# Editing a nanobody against a Tannerellaceae antibiotic biosynthesis monooxygenase

The surface this nanobody covers combines helices, strands and connecting loops, with exposed hydrophobic side chains among charged ones. It belongs to an antibiotic biosynthesis monooxygenase from Tannerellaceae, and the sequence may represent just one domain. Nothing here has been tested in a laboratory: all structures and effects on binding are computed.

Target: MTSCNGNAQPAEQTETKEAPAPKKEKKTIVCRAVVKDGQQAAFTEVAHKLVEATRQEPGNVSYNLYQSPFDSTMFIFYEEYKDEAAFNAHANSEHFKAFSSAIPDMLAEELNIEQF

Starting nanobody: QVQLQESGGGLVQPGGSLRLSCAASGSISDFFMMGWYRQPPGKQREWVATIFSFGATMYADSVKGRFAISRDNAKNTVYLQMNDLKPEDTAVYYCNAKSVDENSWGQGTQVTVSS

Structure prediction before any mutation:
């Protein structure tokens, strides 16, 4: 038995002129905090709320708080966002504003914030 | 690298006010943090106030309630409003701008609080 249904020509390739897509680059943030001695527990309590809320952001990849085993006043947040827009959403969030309002009296120094 | 120019320093009586300005040579929107530091006579430079690119502010305990930091992105300028000035506020005040790869300082403006 012979099938005679012939060759379908390949679908014509339509050249699409794609607008340049915005370059999306993962943003890594390292935030170092030095707290006043005796304020470590209060800082951790406020920071825990920030960590929980930030991990629920659609653009957050990871958000972790670490404390130095050699100096309990020293903390690092290690943060990853899908792109700069995701970081900007975090920075304007109600949970970040609440954190930034609560911590000034707990800090011994200015926060150090680095982007990678 | 951005250039920062402070202005508005001077001699003032205790209880007086001054407003410092820090004009940047370019856009300040790329700096996560801008702020003010001061160096009192014979002492190390100390932090005064910070403003984040997103508008949150932080203050050293010694100035909280008396000083207010603000920014105007359209003018590429950061301000420090200093009220209820005290002799211990006498210092050279420096503007600072920080990004991932840049930590820029102004040349400083003298504030002297003396009766």
């Amino acid at each position: 038995m012979t099938s005679c249904n012939g060759n379908a020509q390949p679908a014509e390739q339509t050249e699409t002129k794609e607008a340049p897509a915005p370059k999306k680059e993962k943003k890594t943030i390292v935030c170092r905090a030095v707290v006043k001695d005796g304020q470590q527990a209060a800082f951790t309590e406020v920071a825990h709320k920030l960590v929980e809320a930030t991990r629920q952001e659609p653009g957050n990849v990871s958000y972790n708080l670490y404390q130095s085993p050699f100096d309990s006043t020293m903390f690092i947040f290690y943060e990853e966002y899908k792109d700069e827009a995701a970081f900007n959403a975090h920075a304007n969030s109600e949970h970040f504003k609440a954190f930034s309002s609560a911590i000034p009296d707990m800090l011994a120094e200015e926060l150090n914030i680095e982007q990678f | 690298q951005v250039q920062l120019q402070e202005s508005g320093g001077g001699l003032v009586q205790p209880g007086g006010s001054l407003r410092l300005s820090c004009a940047a040579s370019g856009s300040i929107s790329d700096f996560f943090m801008m702020g003010w530091y001061r160096q009192p006579p014979g002492k190390q430079r100390e932090w005064v106030a910070t403003i984040f690119s997103f508008g949150a502010t932080m203050y050293a305990d010694s100035v909280k309630g008396r000083f207010a930091i603000s920014r105007d992105n359209a003018k590429n300028t950061v301000y420090l409003q200093m009220n209820d000035l005290k002799p211990e506020d006498t210092a050279v005040y420096y503007c600072n701008a920080k990004s991932v790869d840049e930590n820029s300082w102004g040349q400083g403006t003298q504030v002297t609080v003396s009766s």

Numbering is sequential along each chain and follows no antibody scheme. Every edit is to the binder, and each design is made from and compared with the running best, initially the starting nanobody.

Design 1. The binder's F54, in the CDR2 loop, rests against target F96. Could F54Y strengthen binding? Result: No, predicted binding weakens, and the variant cannot be placed reliably on the target. The added hydroxyl may be hard to accommodate beside a nonpolar ring. The starting nanobody stays.

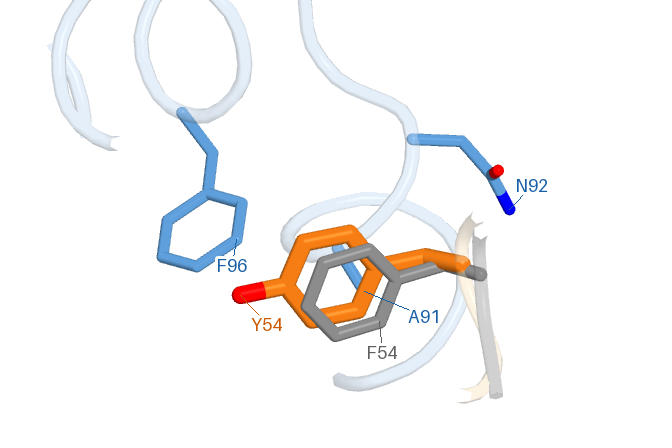
F54Y, overlaid on the earlier pose near target A91, N92 and F96, with the old side chain gray, the new one orange and target residues blue. Dashes in these pictures mark polar contacts in a single prediction; only those that persist from model to model count as bonds in the text.

Design 2. Binder F54 touches target F96, while V100 in CDR3 touches target Q115. Does F54P+V100M improve the fit at the interface? Result: Yes, predicted binding improves greatly, making this the running best. P54 meets target K97, and M100 reaches across K27, I29, E84, F87 and Q115. Binder S53 gains a hydrogen bond to target N92 and binder A56 meets S100, although binder K98 loses its salt bridge to E110. Proline may reshape CDR2 while flexible methionine fills more surface, but this design cannot divide the credit.

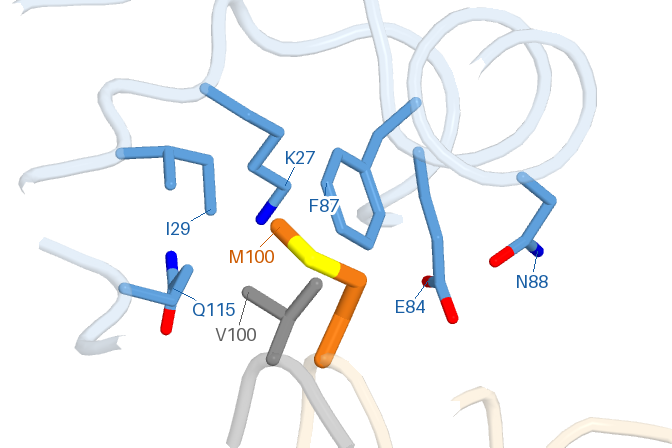
V100M, with the old binder overlaid on the new pose, near target K27, I29, E84, F87 and Q115.

Design 3. Binder M33 in CDR1 grazes target E110, L111 and I113, and P54 lies against target K97. Would switching to M33N+P54L give a stronger binder? Result: No, a large predicted setback. No dependable binding arrangement emerges. Either a polar residue near hydrophobic strand and loop residues or the loss of proline could be responsible.

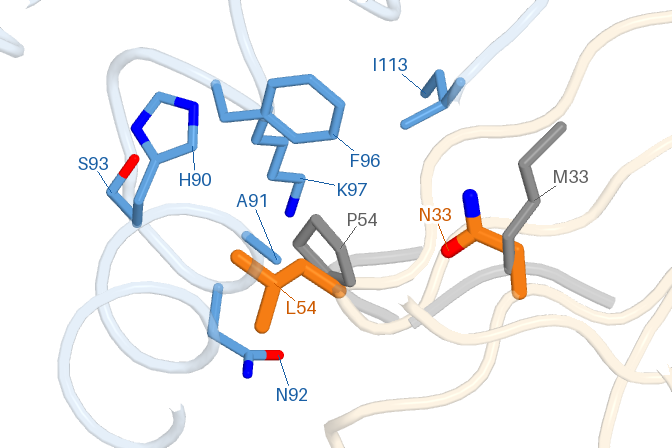
M33N+P54L, overlaid on the earlier pose near target N92, F96, K97 and I113.

Design 4. Binder F32 in CDR1 sits against target F87 and I113, and P54 against K97. Could F32L+P54G boost binding? Result: No, binding likely falls. L32 keeps I113 but trades F87 for A91 and F96, while G54 only brushes K97. Despite some new contacts elsewhere, binder S53 loses its bond to target N92, and binder D61 its salt bridge to K36. Both edits shrink side chains and may loosen the fit.

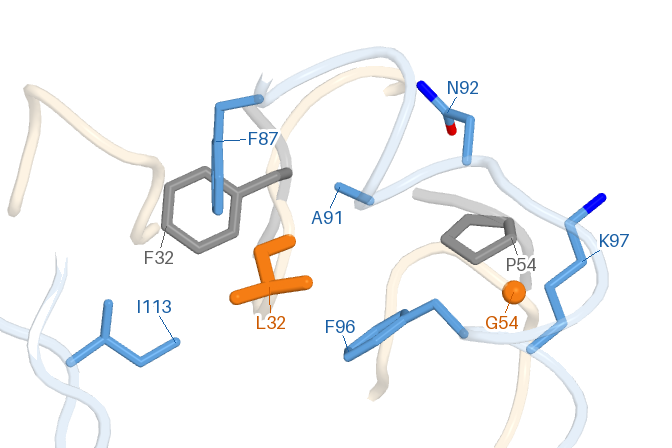
F32L+P54G near target F87, A91, F96, K97 and I113.

Design 5. Binder P54 contacts target K97. Does restoring the original residue with P54F improve complementarity? Result: No, modelled binding worsens sharply. The ring touches target F96, K97 and S100, and binder K98 regains its salt bridge to E110, but the binder's S53 bond to N92 and A56 contact with S100 disappear. Since M100 remains, this isolates a benefit of proline, probably in positioning its CDR2 neighbours.

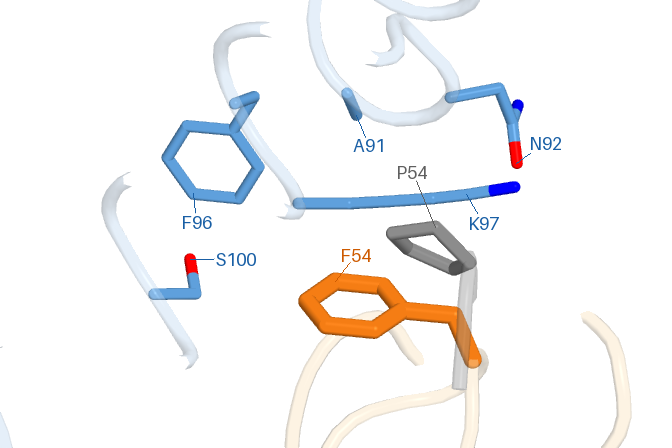
P54F near target F96, K97 and S100.

Design 6. Binder S53 hydrogen-bonds to target N92, and M100 spans the target patch around I29 and F87. Would S53T+M100H be an advance on the running best? Result: No, a major predicted setback, with the binder's placement left uncertain. Threonine's methyl group might crowd the hydrogen bond, or histidine's rigid, polar ring might suit the patch poorly; the effects cannot be separated.

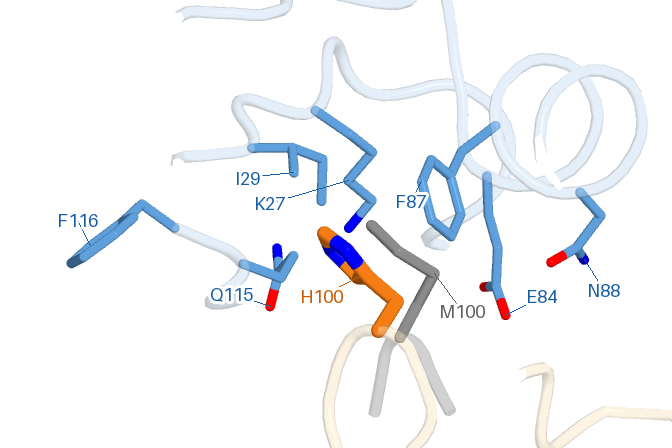
M100H, overlaid on the earlier pose near target K27, I29, E84, F87 and Q115.

Design 7. Binder F32 has nonpolar neighbours in target F87 and I113. Could F32Q tighten binding? Result: No, it likely reduces binding greatly, and no trustworthy complex is predicted. A flexible, polar amide is probably a poor substitute for a broad ring against these residues.

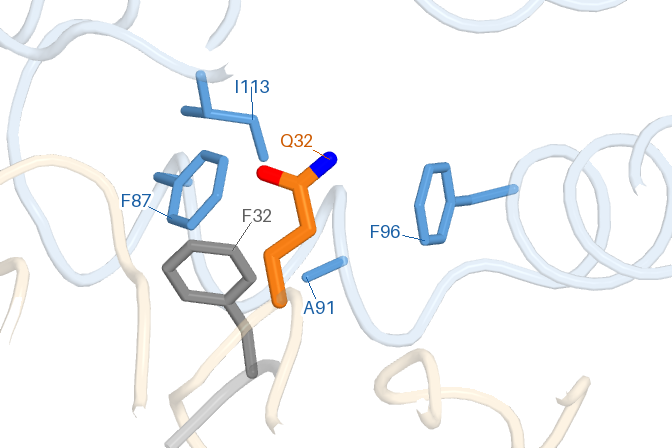
F32Q near target F87, A91, F96 and I113.

Design 8. Binder D101 in CDR3 lies near target E84, another negative charge. Does D101L improve the match? Result: No, predicted binding is much worse. The binder shifts on the target, and L101 finds no lasting partner. Removing a possible repulsion is evidently not enough; a hydrophobic side chain may be ill suited to this charged area.

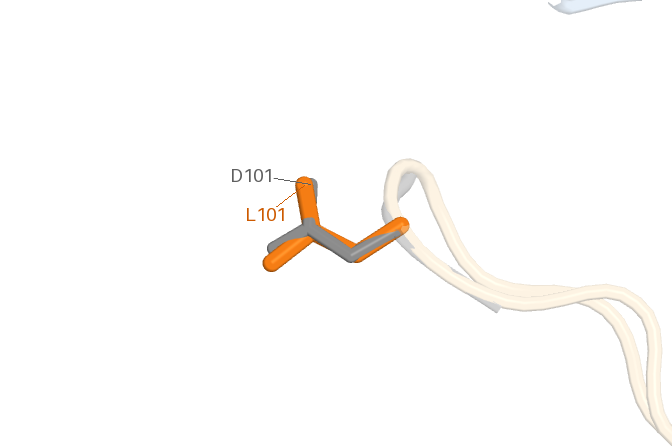
D101L, with the old binder overlaid on the new pose and no target residue near enough to draw.

Design 9. Binder S53 bonds to target N92, while M100 touches target K27, I29, E84, F87 and Q115. Would S53I+M100T improve on the running best? Result: No, a predicted setback. I53 leans against A91 and N92 but has no hydroxyl for bonding. T100 hydrogen-bonds to E84 and keeps F87, yet gives up the rest of methionine's reach. Either loss could explain the decline.

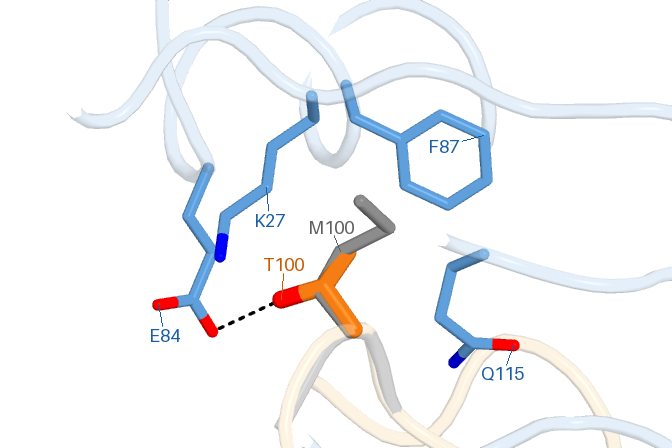
M100T, with the old binder overlaid on the new pose, near target K27, E84, F87 and Q115.

Design 10. Binder P54 rests on target K97. Could P54G alone boost binding? Result: No, binding is expected to weaken. Glycine hardly reaches K97, although binder M33 settles against target I113. With phenylalanine also inferior, proline's combination of compact bulk and backbone restraint seems to matter. Glycine may account for design 4's decline, leaving leucine's effect there unclear.

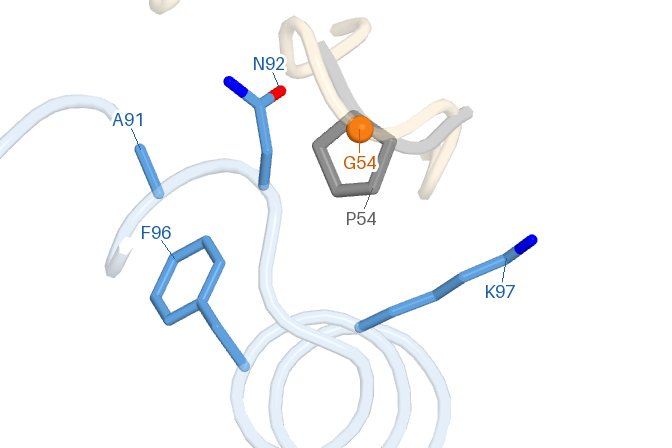
P54G near target N92, F96 and K97.

Design 11. Binder F32 lies between target F87 and I113. Does F32S make a better interface? Result: No, computed binding worsens greatly, and the position of the binder becomes doubtful. Small, polar serine probably leaves the ring's hydrophobic space unfilled.

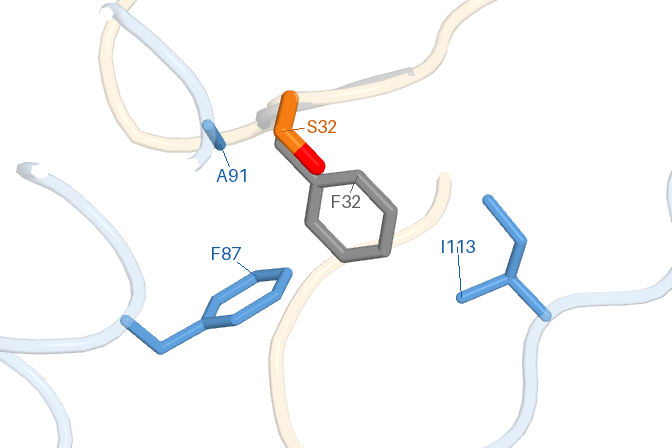
F32S, overlaid on the earlier pose near target F87, A91 and I113.

Design 12. Binder A56 in CDR2 touches S100 on a target helix. Would adopting A56V give a stronger binder? Result: Yes, a predicted improvement, and it becomes the running best. Valine keeps S100 and also reaches target K97. Binder K98 gains a hydrogen bond to the backbone of target I113, while binder F52 loses touch with S100. The extra methyl groups plausibly fill space beside the lysine's hydrocarbon stem.

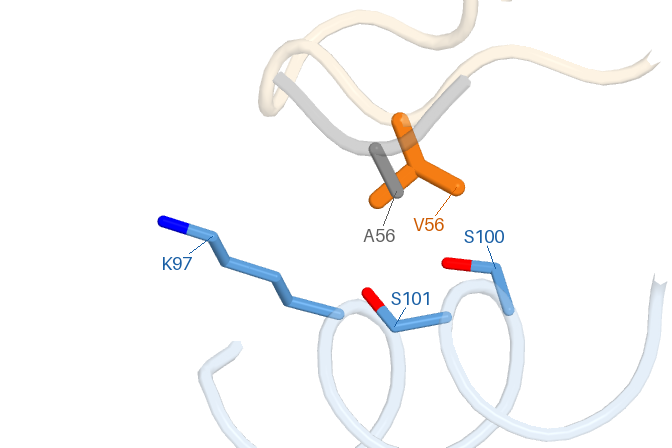
A56V near target K97, S100 and S101.

Design 13. Binder D101 now forms a salt bridge with target K27 while remaining near E84. Could D101H strengthen binding? Result: No, binding likely stays level, so aspartate is kept. Histidine lies against E84 and hydrogen-bonds to it. That bond and the relief from repulsion may roughly offset the lost salt bridge.

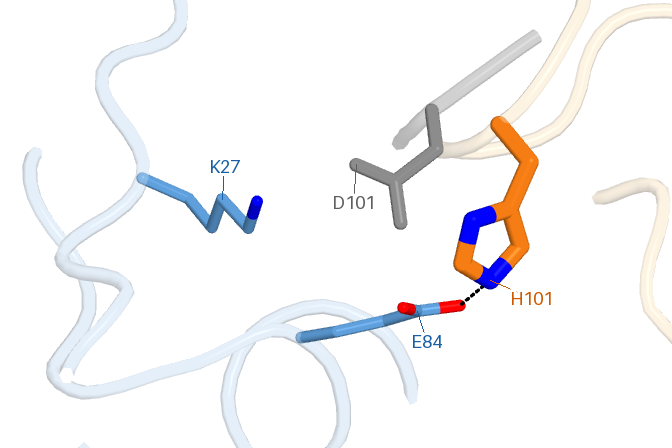
D101H near target K27 and E84.

Design 14. Binder M58, at the end of CDR2, contacts target S100, I103, P104 and L107. Does M58F improve complementarity? Result: No, predicted binding worsens. Phenylalanine touches the same residues, so the contacts do not explain the loss. Its bulky ring may simply fit less comfortably.

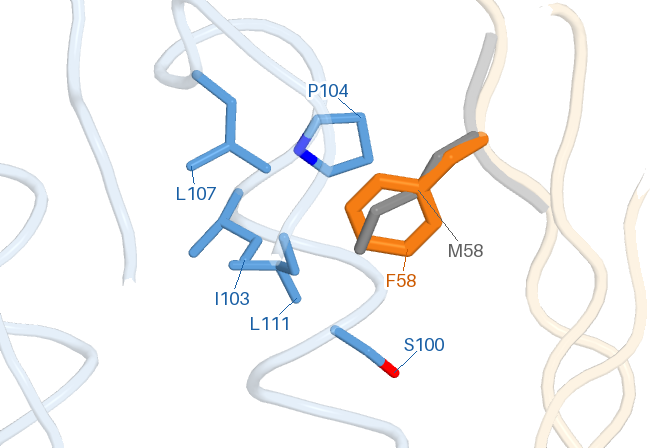
M58F near target S100, I103, P104 and L107.

Design 15. Binder F32 still meets target F87 and I113. Would the F32I variant outdo the running best? Result: No, a large predicted setback, without a credible bound position. Isoleucine is hydrophobic too, so that property alone seems insufficient; its branched shape may fail to replace the flat ring.

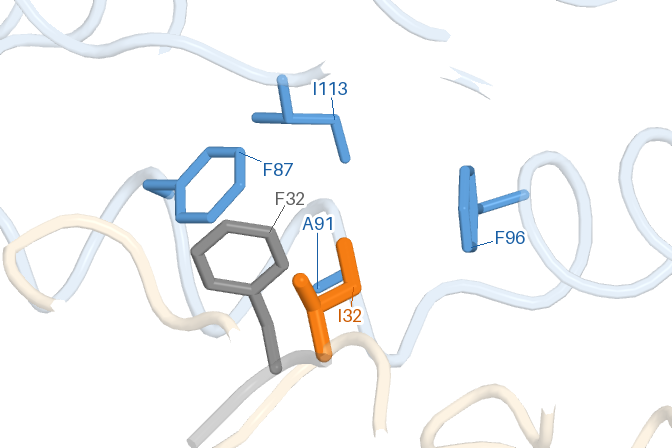
F32I near target F87, A91, F96 and I113.

Design 16. Binder M58 lies along target S100, I103, P104 and L107. Could M58H boost binding? Result: Yes, it likely does, and this is the new running best. Histidine gives up L107 but keeps I103 and P104 and hydrogen-bonds to the backbone of S100. Neither methionine nor phenylalanine offers that bond, which may explain why this smaller, polar ring is favored.

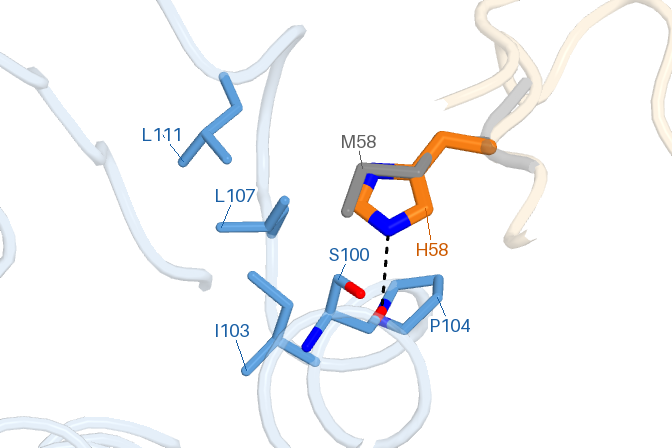
M58H near target S100, I103, P104 and L107.

Design 17. Binder D101 sits between an attraction to target K27 and a likely repulsion from E84. Does D101S improve the fit? Result: No, modelled binding is essentially unchanged, and aspartate stays. Serine makes no persistent target contact, suggesting that aspartate's opposing interactions nearly cancel. Leucine's poor showing therefore probably involved more than losing the charge.

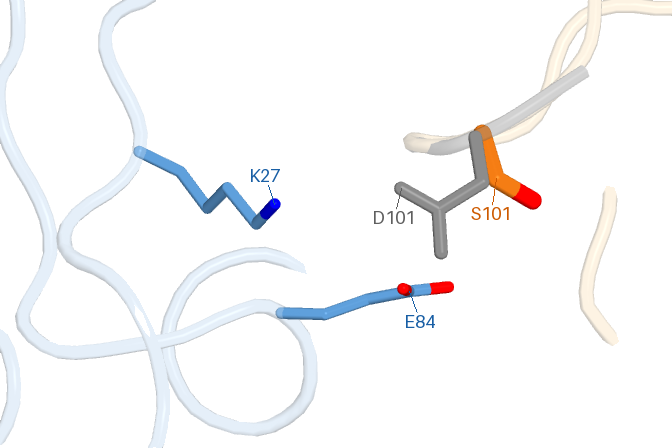
D101S near target K27 and E84.

Design 18. Binder S53 now hydrogen-bonds to both target N92 and the backbone of A91. Would switching to S53N be an improvement? Result: No, a predicted setback. Asparagine keeps a bond to N92 but loses the one to A91. At target E110, binder T50 and H58 gain hydrogen bonds while Y37 loses contact. The longer side chain may nudge the binder out of its preferred seating.

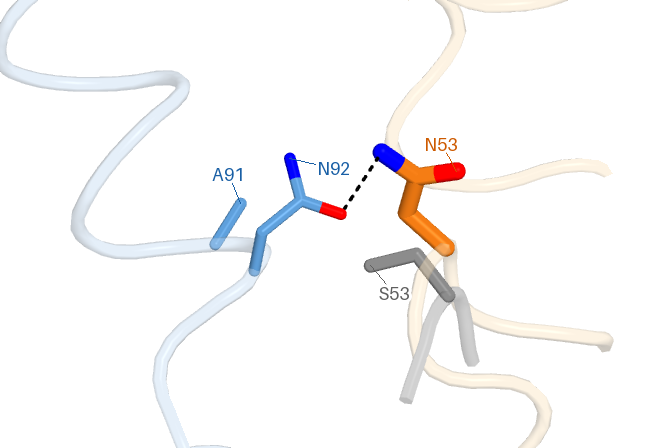
S53N near target A91 and N92.

Design 19. Binder F32 remains against target F87 and I113. Could F32A increase affinity? Result: No, predicted affinity drops sharply, and the complex cannot be modelled with confidence. A lone methyl group probably covers too little of this hydrophobic patch.

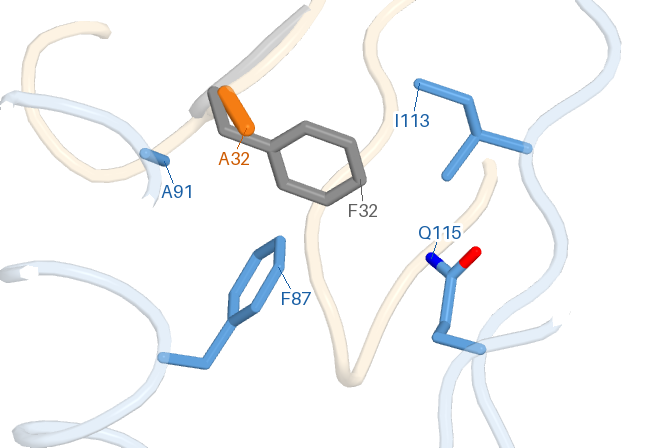
F32A, overlaid on the earlier pose near target F87, A91, I113 and Q115.

The overall best is design 16, carrying F54P+A56V+M58H+V100M. It is predicted to bind far better than the starting nanobody, and its interface is modelled with confidence.

Final nanobody: QVQLQESGGGLVQPGGSLRLSCAASGSISDFFMMGWYRQPPGKQREWVATIFSPGVTHYADSVKGRFAISRDNAKNTVYLQMNDLKPEDTAVYYCNAKSMDENSWGQGTQVTVSS

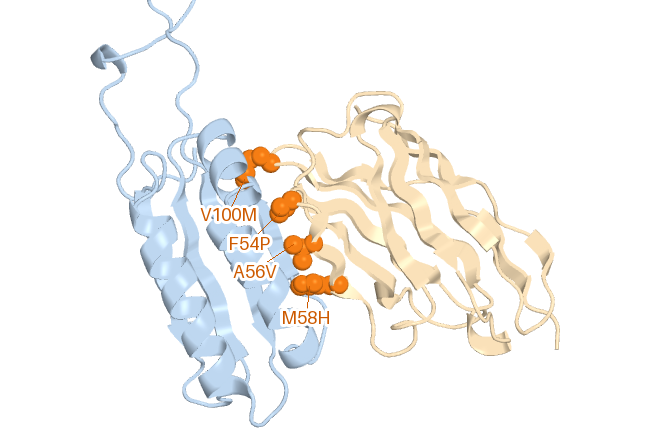
The final complex, with the target pale blue, the binder pale orange and the side chains that differ from the start as orange spheres.

What does this target want from a binder? The predictions favor phenylalanine at binder position 32, against target F87 and I113; every lone replacement, polar or aliphatic, fares much worse. Methionine at 100 covers the adjoining patch around target I29, F87 and Q115, although its contribution is never isolated.

Along the target's helical face, the predictions favor a closely fitted CDR2: small, hydrogen-bonding serine at 53 for A91 and N92, proline at 54 against F96 and K97, valine at 56 against K97 and S100, and histidine at 58 for the S100 backbone. The final model also shows binder Y37 bonding to target E110, K64 pairing with D105, and CDR3 bonding to I113 and Q115, though those bonds are not directly tested.

Binder position 101 accepts aspartate, histidine or serine with similar predicted binding. The predictions argue against leucine there, aromatic rings or glycine at 54, asparagine at 53 and phenylalanine at 58.